Biochemist: The target is a barstar (barnase inhibitor) domain-containing protein from an unclassified Chryseobacterium, possibly just one domain of it.

Target sequence: MRILKGNSRKYKEQKFHSFKTLAVKNMMIVDIRKFDLDSSITDLVKASEIRKTWYGKITDTYWDYLNKTTTNIDCKFYSHLFSDLLVYFIDEKGIKLGLRDYGEQISKNRNHAVFIFALDDKENILNLIKQENFTENFEVFCKDLNGSFYSYTRNDVNETLKNFKNTLSLVDQKIGLILNIG

Starting minibinder: SSKEAKLLLKVFKYELLIEKQIEKLKEQGVDTSKYEKQLEKFIKKGQSTEEDLEEAKKLVEEISEEVKKNK

Structural biologist: Every structure and outcome here is a computed prediction, with no laboratory measurement behind it.

Biochemist: Take Q to V at binder position 47, a loop residue that grazes target K5. If that is the only difference from the starting design, does predicted binding stay the same?

Structural biologist: Yes, about the same, so the starting design remains the incumbent. V47 brushes target N111 instead. Both side chains sit at the fringe, which probably explains the indifference.

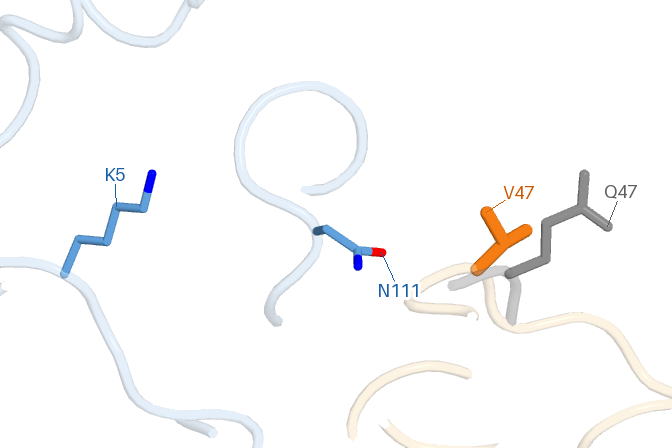
Q to V at position 47 near target K5 and N111, with the old side chain gray, the new one orange and target residues blue. Only one of the repeated predictions is pictured each time, with dashes for its possible hydrogen bonds; some don't hold up in repeat predictions, and the text doesn't count them.

Biochemist: Now L to F at position 8 and E to K at 19, both in the binder's first helix. L8 rests against target S107, N111, H112 and A113, while E19 skims N26. Does the pair strengthen or weaken the modelled complex?

Structural biologist: It does neither, and is set aside. The binder shifts, F8 trades target S107 for G182, and K19 meets target V24 and hydrogen-bonds to the K25 backbone. There seems to be room for a ring at position 8, without evident reward.

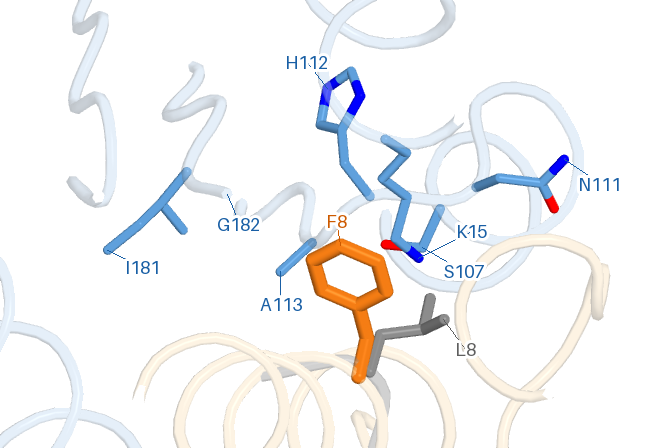
L to F at position 8, with target S107, N111, H112, A113 and G182.

Biochemist: I need a binder at least as good as the incumbent. What about L to D at position 16 with Q to K at 47? L16, in the first helix, lies against target N26 and M28, and Q47 grazes K5.

Structural biologist: That is predicted to surpass it by a wide margin, and becomes the incumbent. D16 nestles against target N26, M27 and H80, hydrogen-bonding to H80 and the M28 backbone. K47 only brushes N111. A carboxylate can satisfy polar groups that leucine cannot, which is a plausible explanation, though neither change is tested alone.

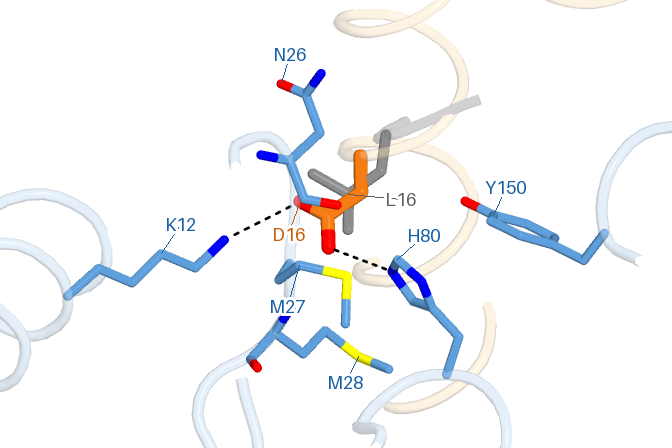
L to D at position 16, with target N26, M27, M28 and H80.

Biochemist: Suppose the only differences are Q to W at position 21, in the first helix, and K to E at 47. The old residues lightly touch target F149 and N111, respectively. Does predicted binding hold steady?

Structural biologist: No, it falls sharply, and the incumbent stays. W21 leans on target F149 and E47 has no lasting contact. The binder moves, with its F12 leaving target H112 and its K13 leaving H80. Either the bulk or the charge reversal could be responsible.

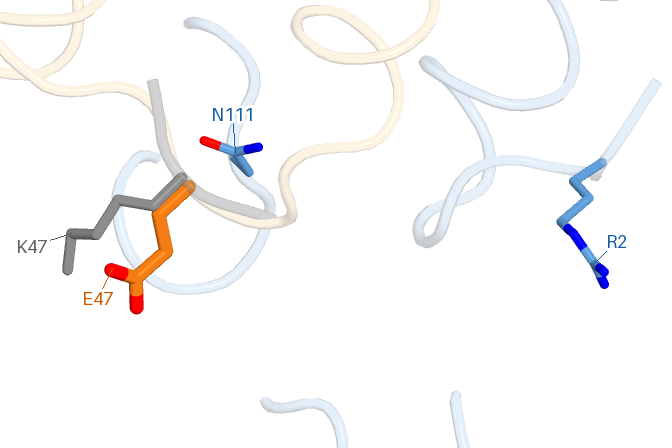
K to E at position 47, with target R2 and N111.

Biochemist: Does E to A at position 23 strengthen or weaken the complex? E23 is in the first helix and has no stable target contact.

Structural biologist: Neither, by prediction, so it is not kept. A23 makes no contact either. The pose shifts, and contacts gained and lost elsewhere may cancel out.

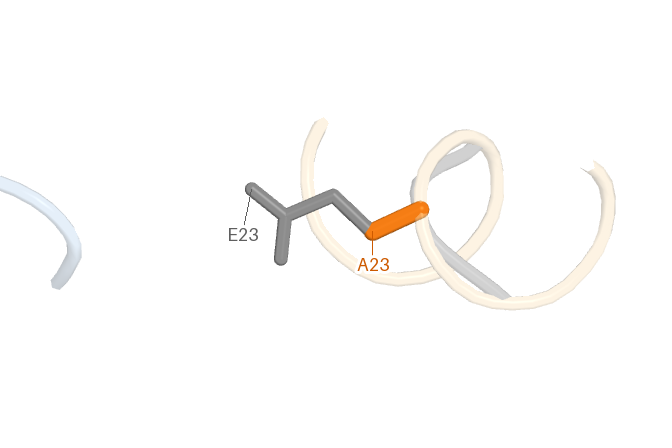
E to A at position 23, with the old binder overlaid on the new pose and no target residue close enough to draw.

Biochemist: Does E to K at that same noncontacting position 23 give me something at least as good as the incumbent?

Structural biologist: Yes, it is predicted to match the incumbent, without replacing it. K23 also stays clear of the target, and the pose shifts much as with alanine. Charge here apparently matters little.

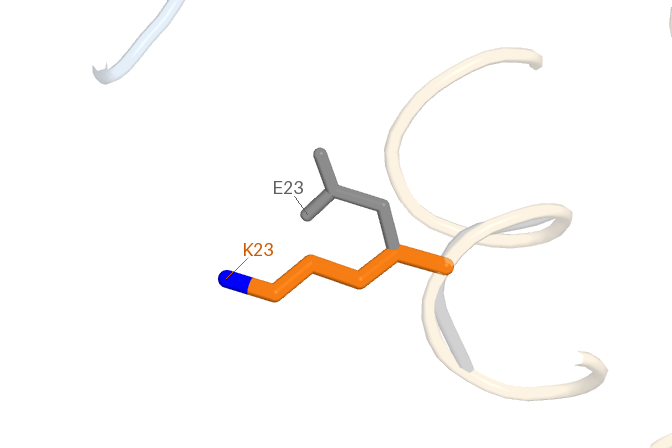
E to K at position 23, with the old binder overlaid on the new pose and no target residue close enough to draw.

Biochemist: In the binder's opening loop, S2 touches target I90 and hydrogen-bonds to the L97 backbone. With S to F at position 2 alone, is binding expected to stay the same?

Structural biologist: No, predicted binding increases, making this the incumbent. F2 gives up the hydrogen bond but settles against target I90, L97, R100 and F115. Covering that largely hydrophobic patch is probably worth more than serine's polar contact.

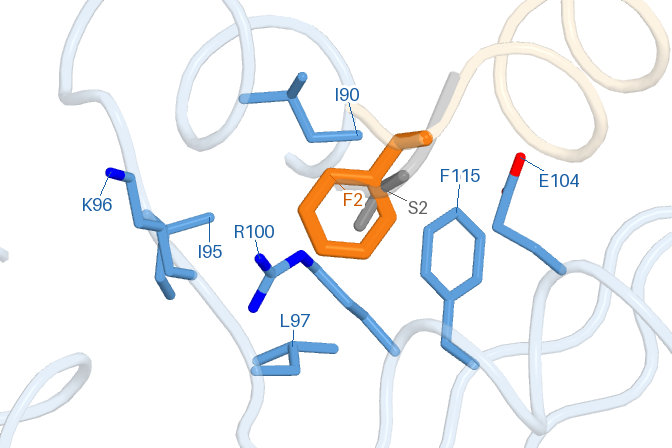
S to F at position 2, with target I90, L97, R100 and F115.

Biochemist: Consider K to R at position 3 with K to E at 45. The backbone of K3, in the first helix, hydrogen-bonds to target E104, and loop residue K45 grazes N111. Is the complex stronger or weaker?

Structural biologist: Weaker in the prediction, so both are dropped. R3 keeps the backbone bond, but E45 loses touch with the target, and binder S48 loses its backbone bond to N111. A disturbed loop may be the cause, though the changes are not separated.

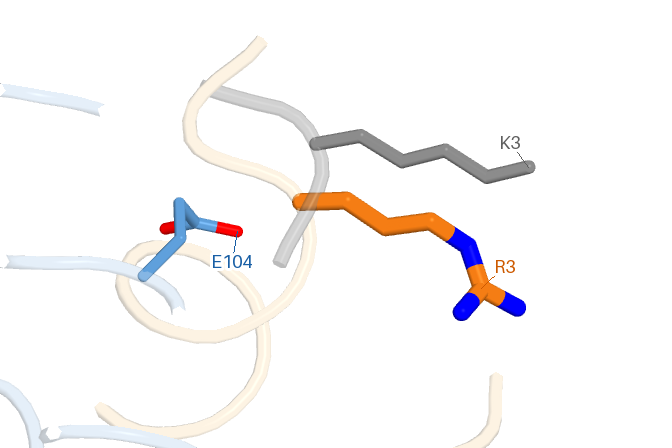
K to R at position 3, with target E104.

Biochemist: E to A at position 23 returns, with L to K at 53 in the third helix. Neither old residue has a steady target contact. Does this variant reach the incumbent's level?

Structural biologist: Yes, it is predicted to surpass it, and both changes carry forward. Neither new residue touches the target steadily, and binder K6 merely swaps target V87 for I90, so the contacts don't explain the gain. A23 alone was neutral, hinting at K53, but that was on an earlier incumbent.

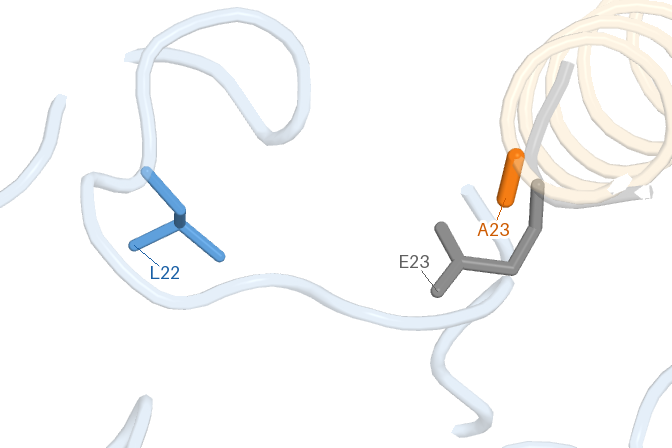
E to A at position 23, with target L22.

Biochemist: Binder loop residue S48 hydrogen-bonds to target N111 through both backbone and side chain. If S to E at position 48 is the only change, is predicted binding unaffected?

Structural biologist: No, it decreases, and serine stays. E48 loses both bonds and hardly reaches target N111. A short hydroxyl side chain likely suits this close approach better than a long, charged one.

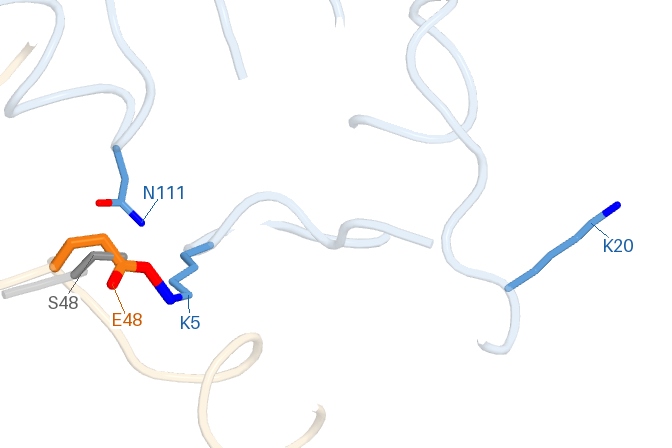
S to E at position 48, with target K5, K20 and N111.

Biochemist: F12, in the first helix, sits against target F19, K20, H112 and G182. Does F to Y at position 12 strengthen or weaken the complex?

Structural biologist: Neither in the model, so phenylalanine stays. Y12 retains target H112 and G182, exchanges F19 and K20 for K5, and hydrogen-bonds to the K5 and N111 backbones. The new bonds may simply offset the lost packing.

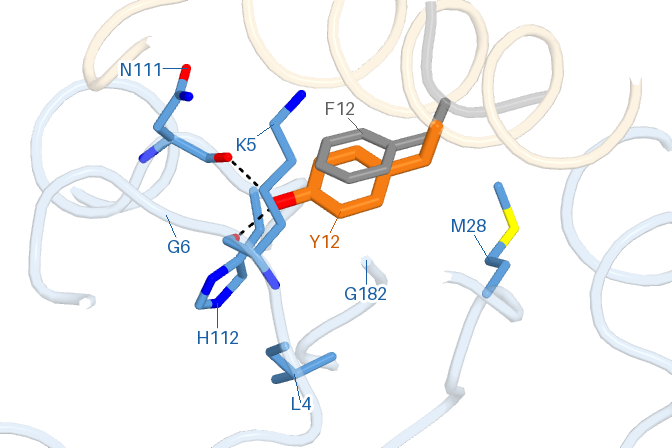
F to Y at position 12, with target K5, N111, H112 and G182.

Biochemist: Combine that same change at F12 with E to D at position 4. E4, early in the first helix, touches target E104 and K108, and its backbone bonds to E104. Does that clear the incumbent's bar?

Structural biologist: It matches it in the prediction, and is not adopted. D4 keeps the backbone bond and the K108 contact, with its charge near target E104. Y12 meets target M28, H112 and G182 and bonds to the N111 backbone. Since Y12 alone is neutral, the shorter acid appears tolerated.

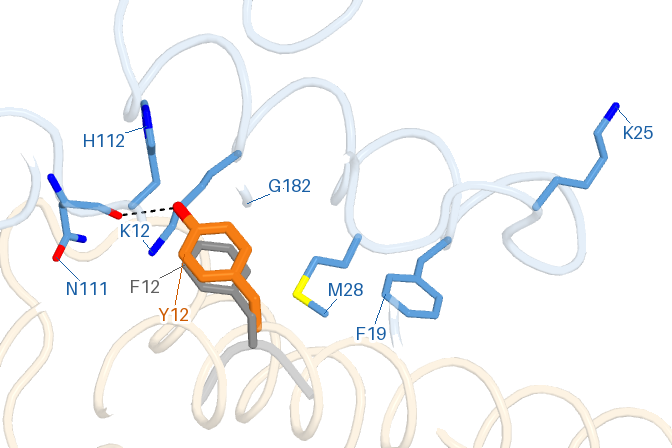
F to Y at position 12, with target M28, N111, H112 and G182.

Biochemist: Take L to V at position 8 with I to V at 43. L8 contacts target S107, N111, H112 and A113, while I43, in the second helix, skims K20. Does predicted binding remain the same?

Structural biologist: No, it declines, and neither is kept. V8 reaches only target H112 and A113, V43 loses contact, and the binder shifts. Valine may be too small to fill the space at 8, although trimming 43 could also contribute.

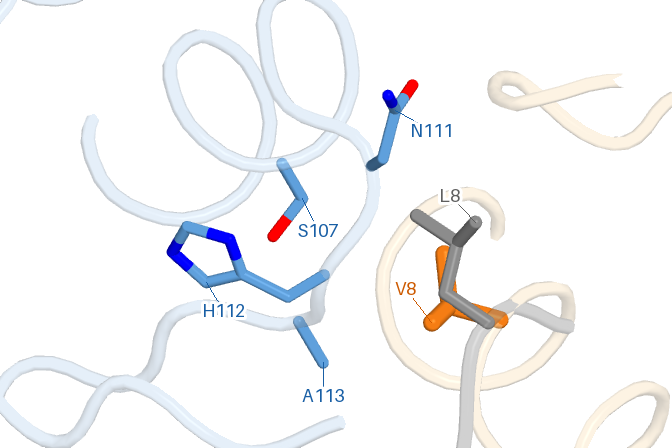
L to V at position 8, with target S107, N111, H112 and A113.

Biochemist: A5, in the first helix, lies against target A113 and F115, with a backbone bond to E104. Does A to R at position 5 strengthen or weaken the complex?

Structural biologist: It weakens the modelled complex, so alanine stays. R5 adds contacts with target G103, E104 and S107 and bonds to the V114 backbone. But the pose shifts, and binder residues 3, 4 and 5 lose their backbone bonds to E104. The long side chain probably pushes the helix tip out of place.

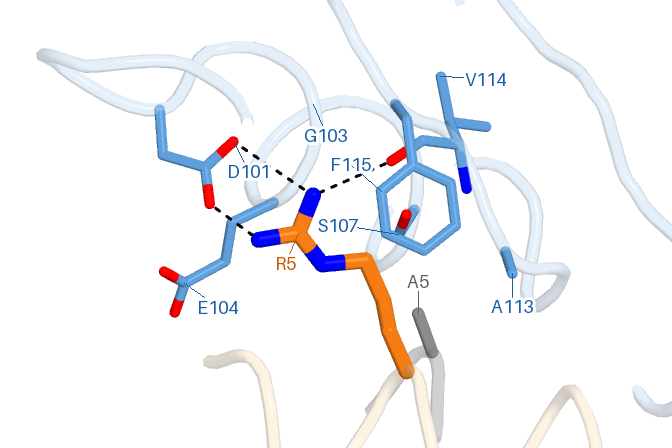
A to R at position 5, with target E104, S107, A113, V114 and F115.

Biochemist: What about E to I at position 4 with E to M at 15? E4 contacts target E104 and K108, and E15, further along the helix, forms a salt bridge with target K20. Is that at least as good as the incumbent?

Structural biologist: No, it is predicted to fall short, and is dropped. I4 keeps those contacts and adds target S107, but M15 only grazes M27. The salt bridge disappears, as do binder S48's bonds to target N111. Those polar losses could explain it, without singling out either change.

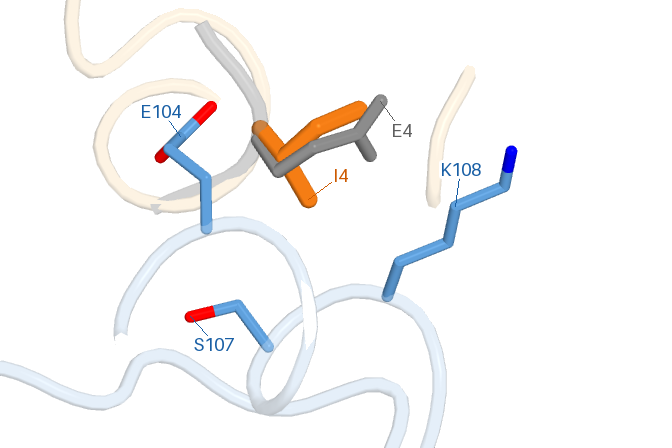
E to I at position 4, with target E104, S107 and K108.

Biochemist: Suppose we have E to Y at position 4 and V to T at 11. E4 again starts against target E104 and K108, while V11, in the same helix, has no steady target contact. Is predicted binding unchanged?

Structural biologist: No, it drops steeply, and the incumbent stands. Y4 keeps the same partners, T11 gains none, and binder K13 moves from target H80 to Y150. The contacts hardly explain so large a loss. Removing an acid near target K108 might matter, as might threonine unsettling the binder's fold.

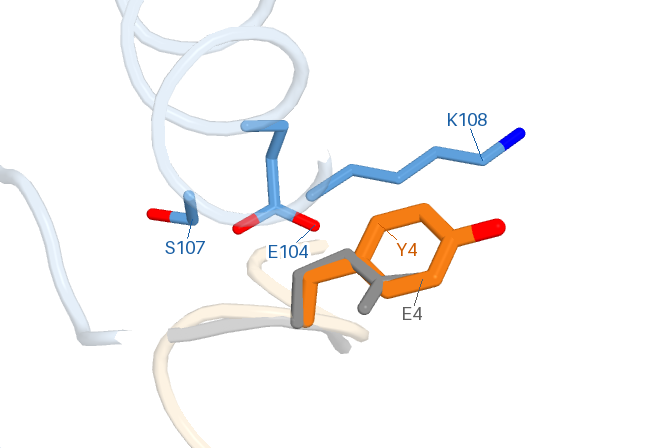
E to Y at position 4, with target E104, S107 and K108.

Biochemist: The backbone of binder loop residue G46 hydrogen-bonds to target N111. Does G to Q at position 46 strengthen or weaken the complex?

Structural biologist: Neither, as predicted, so glycine stays. Q46 loses the bond and only brushes target N111, suggesting that this bond matters less than those from binder S48.

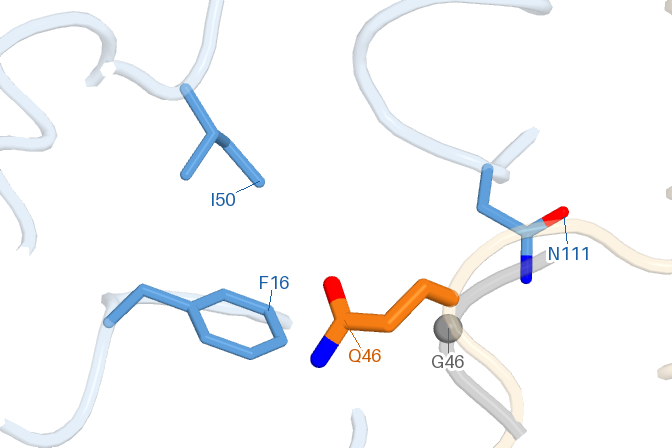
G to Q at position 46, with target F16, I50 and N111.

Biochemist: Which design comes out best overall?

Structural biologist: The one carrying S to F at position 2, L to D at 16, E to A at 23, Q to K at 47 and L to K at 53. It is predicted to be far better than the start, with a confidently modelled interface.

Its sequence: SFKEAKLLLKVFKYEDLIEKQIAKLKEQGVDTSKYEKQLEKFIKKGKSTEEDKEEAKKLVEEISEEVKKNK

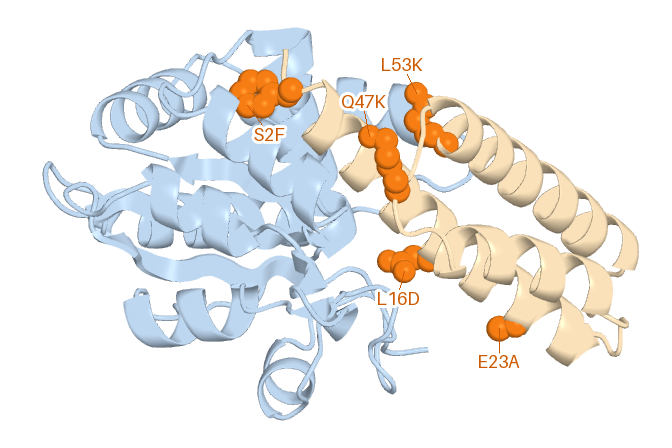
The whole final complex, with the target pale blue, the binder pale orange and side chains that differ from the start as orange spheres.

Biochemist: What does this target want from a binder?

Structural biologist: The predictions favor an interface carried mostly by the first helix. At its tip, they favor an aromatic residue at binder position 2 against target I90, L97 and F115, and a small one at 5, where backbone bonds reach target E104. Leucine or phenylalanine fits at 8, and either phenylalanine or tyrosine at 12. The best design also retains L9 against target A113, F115 and I181, and salt bridges from K6 and K13 to target D91 and D84, though these positions are never varied.

The favored polar residues are aspartate at 16, facing target H80 and the M28 backbone, and serine at 48, facing N111. Acids at 4 and 15, near target K108 and K20, look worth keeping, though the evidence for 4, 15 and 16 comes from paired changes.

The predictions argue against arginine at 5 and glutamate at 48. Less certainly, they disfavor shrinking position 8, hydrophobic replacements at 4 or 15, threonine at 11, tryptophan at 21, and acids at 45 or 47.